# Design review of a nanobody against an AlpA family regulator

The target was an AlpA family transcriptional regulator from Actinoplanes.

Target sequence: MDLSDVRIMGTAEIAALLNVTPARVSQIADSRKLDFPRPRWEIKAGRVWLAQDVEAWVAEHRPALAEEPEGS

Starting nanobody, numbered sequentially along the chain: EVQLVESGGGLVQPGGSLTLSCAASGSISNILITAWYRQAPGKKRELVAGIYSLGSTDYMDSVKGRFTISRDNAKNSVYLQMNSLRAEDTAVYYCAALVLVGSGLVIYWGQGTLVTVSS

All structures and outcomes here were computed predictions, and none was measured in an experiment.

## Variant 1

The binder edits I33->M and A35->I in CDR1, with L54->I in CDR2, ranked far lower than the starting sequence. I33 and A35 had packed against target L3, I33 also against W41, and L54 against target R40 and W41. The variant had no reliable pose. Extra bulk at position 35 may have crowded L3, but the three effects could not be separated.

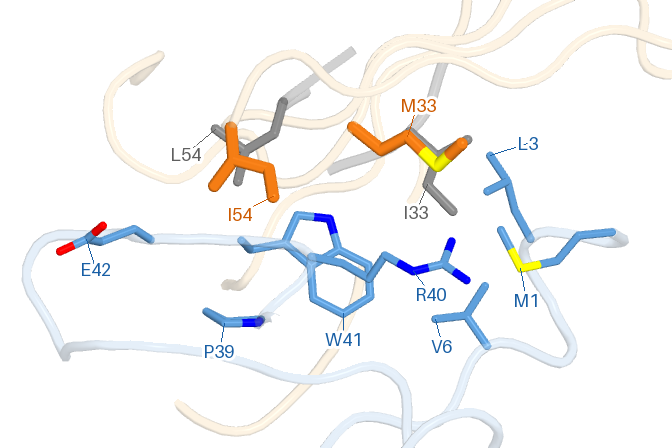
L54->I and I33->M near target L3, R40 and W41, with old side chains gray, new ones orange and target residues blue. These views use one predicted model apiece and draw its polar contacts as dashes; some don't hold up in repeat predictions, and the text doesn't count them.

## Variant 2

Pairing A35->Y with A96->K in CDR3 had a strongly negative predicted effect. Both alanines had faced target L3, A35 closely and A96 marginally, and the edited binder could not be placed with confidence. An aromatic ring and a long, charged side chain probably made a poor combination around that leucine.

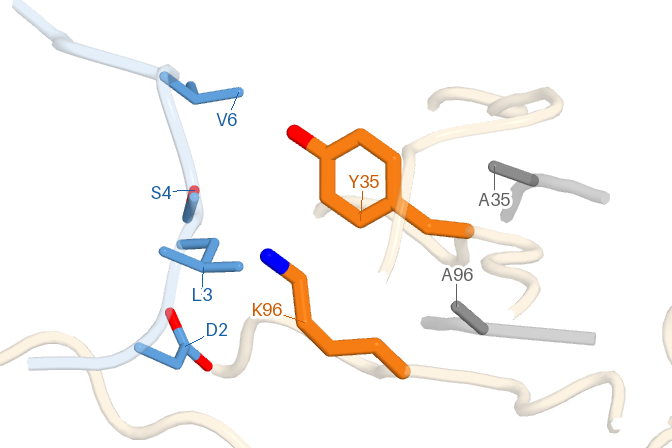
A35->Y and A96->K beside target D2, L3, S4 and V6.

## Variant 3

With I33->P, Y52->F and I107->V, the design came out behind in the prediction. P33 and F52 kept their predecessors' packing partners, while the shorter V107 held target L3 but lost S4. Binder L32 also lost its backbone hydrogen bond to target W41, possibly because the adjacent proline constrained CDR1.

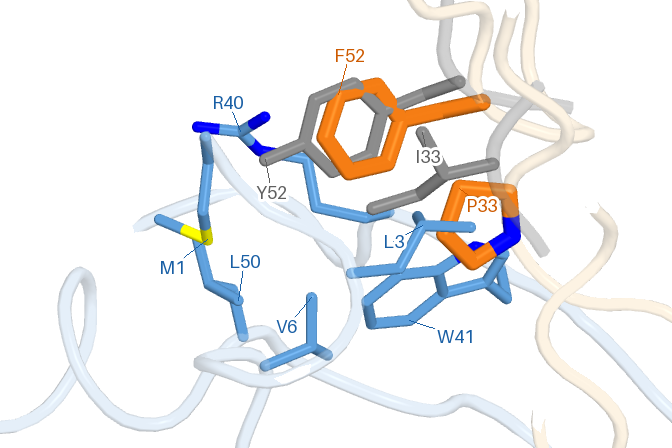
Y52->F and I33->P with target L3, R40 and W41.

## Variant 4

The combination of I33->V, L105->G and I107->T was computed to be unfavorable. V33 still packed against target L3 and W41, but G105 gave up target V6, and T107 lost target S4 and only grazed L3. Binder L32 and L100 gained packing against target I43, apparently too little to offset the thinner coverage of the target's N-terminal segment.

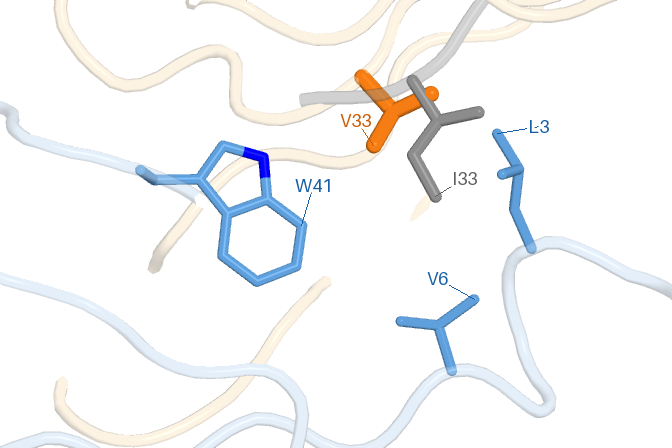
I33->V among target L3, V6 and W41.

## Variant 5

The edits Y52->R, L100->G and L105->I were predicted to diminish binding sharply. Y52 had rested against target R40 and W41, L105 had covered target V6, and L100 had brushed target I8 and I43. No dependable complex emerged. One plausible cause was the exchange of an aromatic ring for a positive charge beside the positive R40.

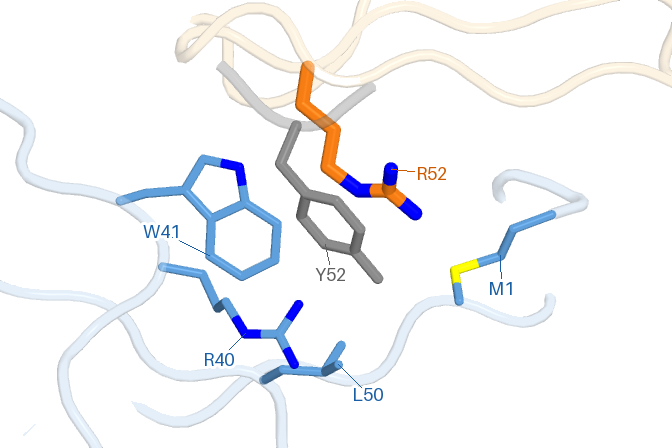
Y52->R near target M1, R40, W41 and L50.

## Variant 6

Together, D58->H and L105->P ranked about level with the parent sequence, which was retained. D58 had made no consistent contact, and H58 only skimmed target M1. P105 packed against target I8 where the leucine had met V6, which suggested an even trade between hydrophobic contacts.

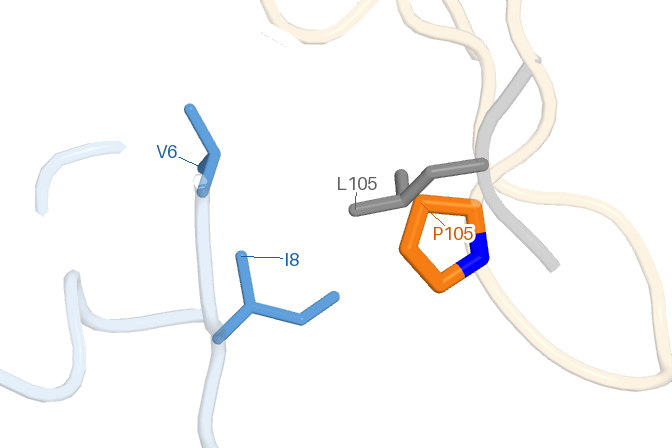
L105->P beside target V6 and I8.

## Variant 7

Two CDR3 edits, L98->Y and I107->L, put the design far behind in the prediction. Both original residues had packed against target L3, with L98 also reaching V6 and I107 reaching S4. The variant's placement was uncertain. Tyrosine may have been too large for this hydrophobic patch, although the altered branching at 107 could also have mattered.

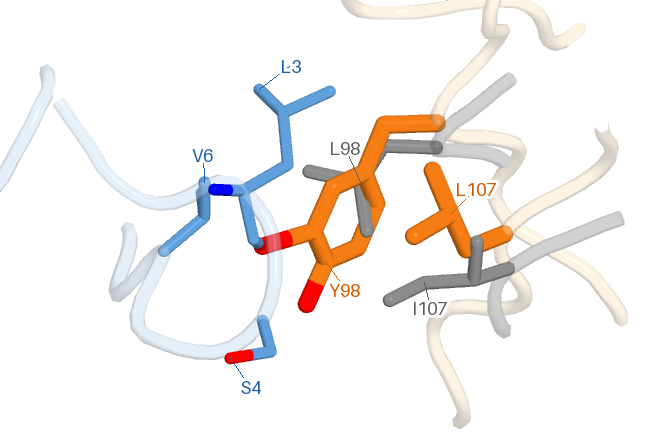
L98->Y and I107->L with target L3, S4 and V6.

## Variant 8

The predicted effect of L32->Y, L54->W and I107->Y was strongly negative. L32 had held target W41 through packing and a backbone hydrogen bond, L54 had met target R40 and W41, and I107 had met target L3 and S4. Three large rings may have overfilled these sites, though there was no trustworthy pose to confirm it.

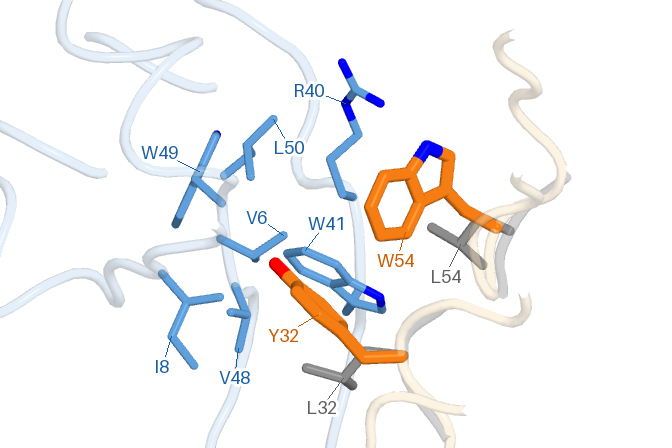
L32->Y and L54->W laid onto the parent's pose, near target I8, R40 and W41.

## Variant 9

The CDR2 edits L54->D and D58->F ranked higher, and this variant became the parent sequence. F58 packed against target M1, giving the methionine a hydrophobic partner where aspartate had made no stable contact. D54 only grazed target R40, though its negative charge may have suited the arginine. The pair prevailed even though binder I33 lost target W41 and binder L47 lost M1. Neither edit was tested alone.

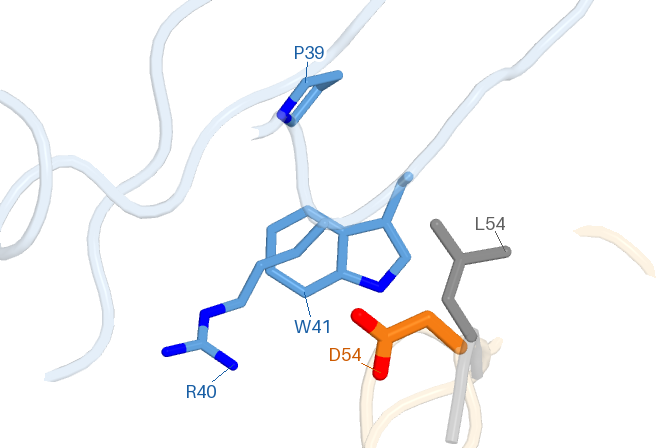
L54->D next to target P39, R40 and W41.

## Variant 10

S53->L with L98->N was computed to be roughly neutral and was not carried forward. Position 53 exchanged a hydrogen bond to target W41 for packing. N98 lost target V6 but stayed against target L3 and hydrogen-bonded to its backbone. Binder I33 regained W41 and binder L105 reached target I8, so gains and losses seemed to cancel.

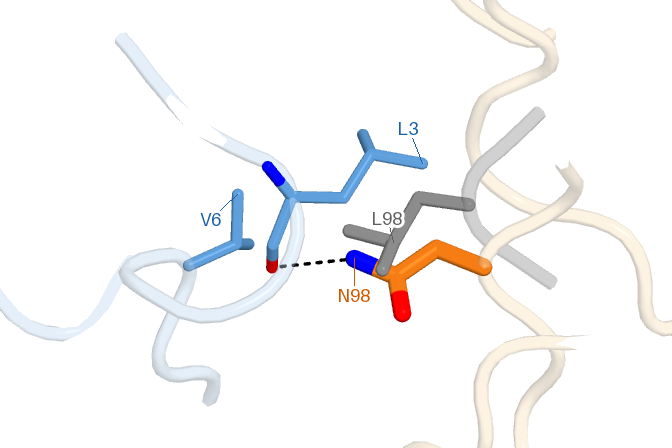
L98->N beside target L3 and V6.

## Variant 11

Combining L32->R with F58->L was predicted to diminish binding greatly. In the parent sequence, L32 had packed against target I8 and W41 and made a backbone hydrogen bond to W41, while F58 had covered target M1. The new complex was poorly defined. A charge among nonpolar neighbors was a likely liability, and losing the ring at 58 may have added to it.

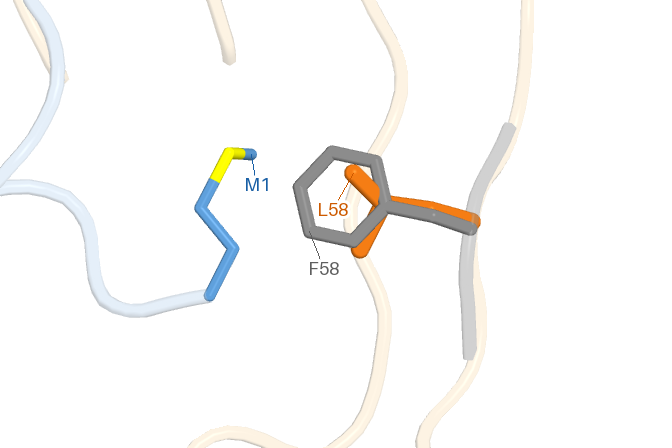
F58->L laid onto the parent's pose, beside target M1.

## Variant 12

A variant carrying Y52->F, L98->N and L105->F ranked far lower. Y52 had packed against target R40 and W41, and both leucines against target V6, but no credible pose remained. Because F52 and N98 had each appeared in a well-defined complex before, suspicion fell on the bulky F105 or on changing both partners of V6 at once.

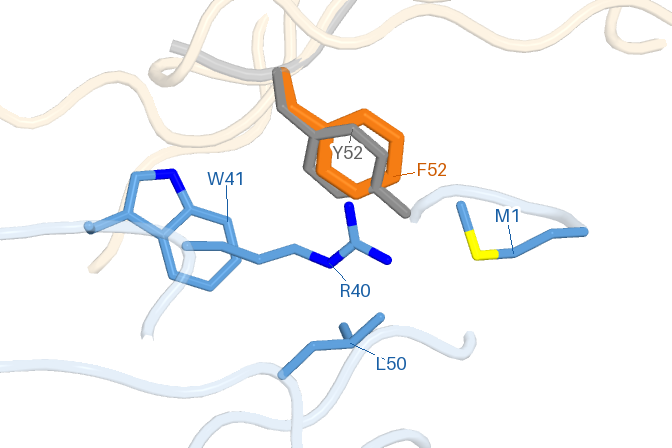
Y52->F laid onto the parent's pose, near target M1, R40 and W41.

## Variant 13

The edits A35->V, F58->I and I107->Q had a negative predicted effect. V35 and Q107 both kept target L3, and Q107 hydrogen-bonded to target S4, but I58 hardly reached target M1. Framework residue Y37 of the binder lost its packing and hydrogen bond with target D2, and binder S56 lost its hydrogen bond to target R40. The new polar contact apparently did not repay these losses.

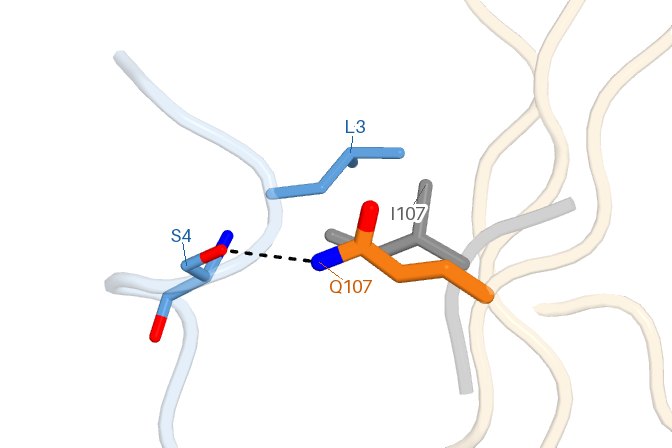
I107->Q with target L3 and S4.

## Variant 14

Editing CDR2 with Y52->R, S53->Q and D54->Y was computed to be highly unfavorable. This stretch had faced target R40 and W41, with Y52 packing against both and S53 hydrogen-bonding to W41. As in variant 5, which also carried R52, the binder found no convincing position. Adding a positive charge while removing a negative one may have made the loop repel R40.

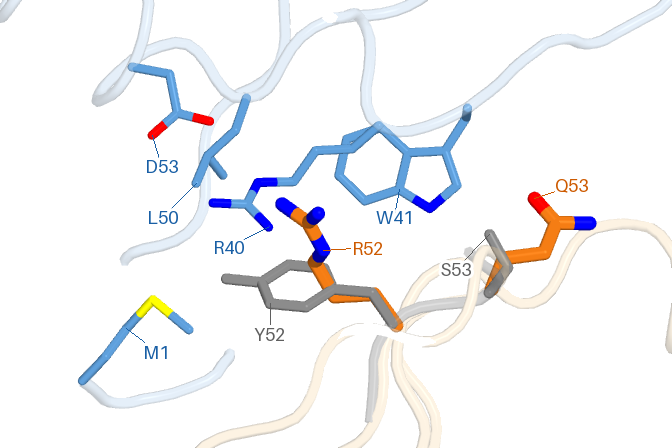
Y52->R and S53->Q laid onto the parent's pose, near target R40, W41 and L50.

## Variant 15

With D54->T and L100->A, the design ranked lower. T54 made only glancing contact with target R40 and W41, and A100 lost the leucine's light contact with target I8 and I43. Binder L105 picked up I8, but binder S56 lost its hydrogen bond to R40. Weaker polar engagement of that arginine may have contributed.

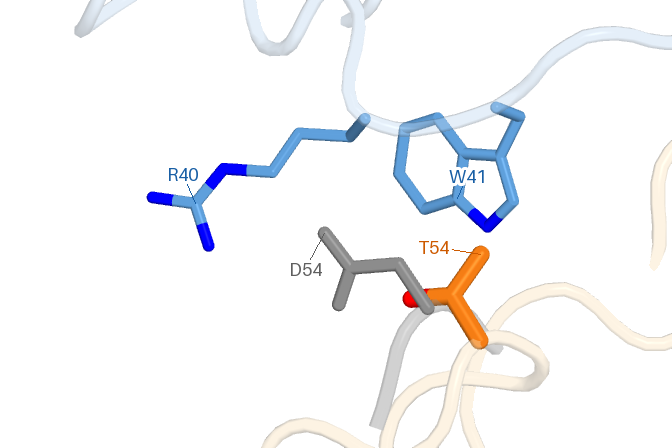
D54->T beside target R40 and W41.

## Variant 16

The edits S29->D, N30->I and D54->Q came out ahead in the prediction and were carried into the parent sequence. The longer Q54 packed against target R40 and hydrogen-bonded to its backbone, where aspartate had only grazed it. D29 stayed off the interface, and I30 lightly met target I43. Binder I33 and L47 recovered target W41 and M1, respectively. Q54 changed its contacts most, but its effect was not isolated.

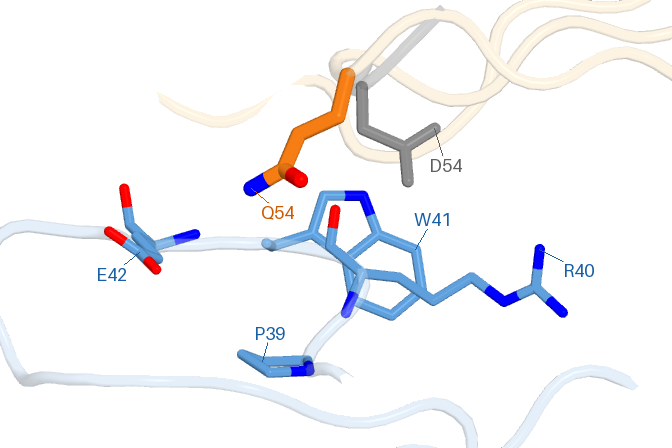
D54->Q near target P39, R40, W41 and E42.

## Variant 17

Introducing S53->I, Q54->D and L100->V left the design far behind in the prediction. D54 formed a salt bridge with target R40, V100 met target W41, and binder Y52 reached target L50. However, W41 lost its hydrogen bonds with binder S53 and L32 and its packing with binder I33, and L32 also left target I8. Disturbing the hold of CDR1 probably outweighed the new charge pair.

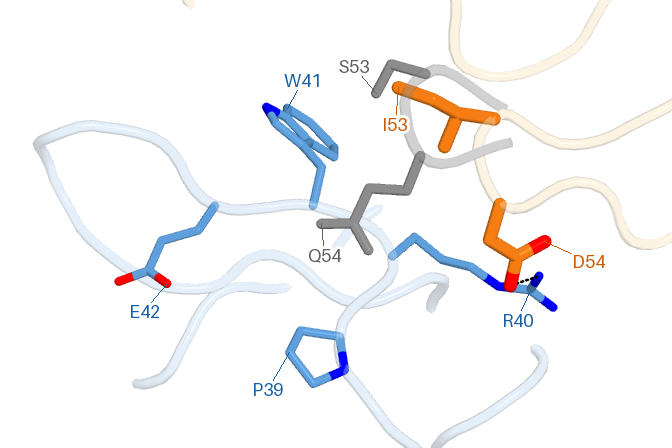
Q54->D and S53->I with target R40 and W41.

## Variant 18

The set I30->S, Q54->D and L105->G was predicted to boost binding and became the parent sequence. D54 replaced the glutamine's contacts with a salt bridge to target R40, and S30 still brushed target I43. G105 gave up packing against target V6 and I8, binder L47 lost target M1, and binder S53 lost its hydrogen bond to target W41.

Binder L32 and L100 gained packing against I43, as they had with G105 in variant 4, so the glycine may have let these loops settle closer. Unlike in variant 17, the salt bridge formed with the backbone hydrogen bond from L32 to W41 intact.

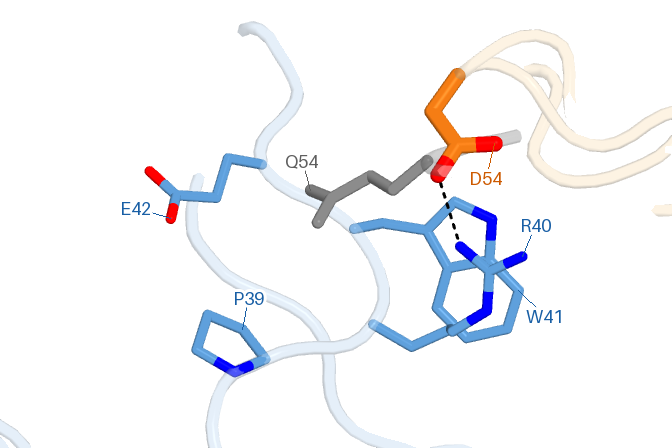
Q54->D beside target P39, R40, W41 and E42.

## Variant 19

The CDR3 edits L98->D and S103->K ranked far lower. L98 had packed against target L3 and V6, and S103 had packed against and hydrogen-bonded to target E13. The variant could not be positioned reliably. Lysine might in principle have paired with E13, so burying an aspartate against hydrophobic residues seemed the likelier problem, though neither edit was isolated.

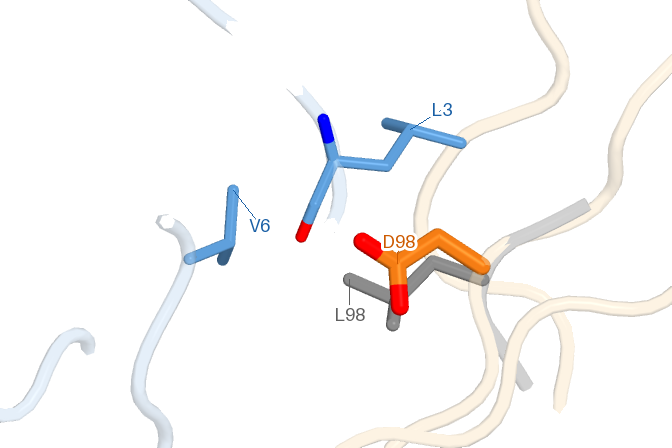
L98->D laid onto the parent's pose, beside target L3 and V6.

## The best design and what the target wanted

Variant 18 was the best design overall. It ranked far higher than the start and had a confidently predicted interface. Its net edits were S29->D, N30->S, L54->D, D58->F and L105->G.

Final sequence: EVQLVESGGGLVQPGGSLTLSCAASGSIDSILITAWYRQAPGKKRELVAGIYSDGSTFYMDSVKGRFTISRDNAKNSVYLQMNSLRAEDTAVYYCAALVLVGSGGVIYWGQGTLVTVSS

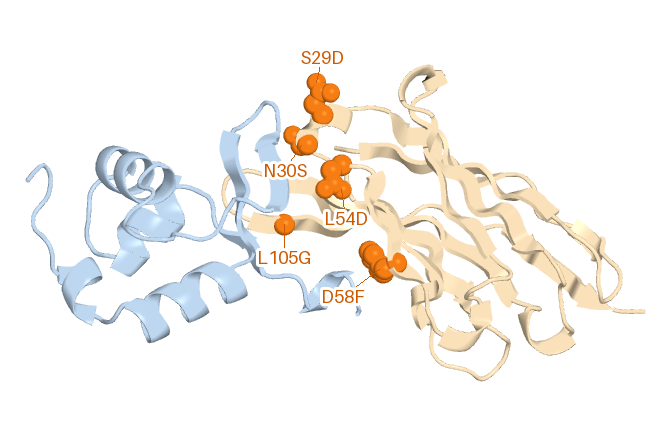
The whole final complex, with the target pale blue, the binder pale orange and side chains that differ from the start as orange spheres.

The predictions favored a close, nonpolar fit around target L3, built from binder I33, L98, I107 and a small A35. Binder Y37, which was never edited, hydrogen-bonded to target D2 and the L3 backbone. Phenylalanine at binder position 58 covered target M1, and variants replacing it with leucine or isoleucine fell behind.

Around target R40 and W41, the favored binder kept L32 with its backbone hydrogen bond, tyrosine at 52, and aspartate or glutamine at 54, supported by S56. Binder L32 and L100 covered target I43, and binder S103 hydrogen-bonded to target E13. Position 105 did not need a large side chain.

Since edits always came in groups, the cautions were inferences. The predictions disfavored added bulk around target L3, arginine at binder position 32 or 52, aspartate at 98 and a shorter side chain at 100. They also disfavored new contacts gained at the expense of the backbone hydrogen bond between binder L32 and target W41.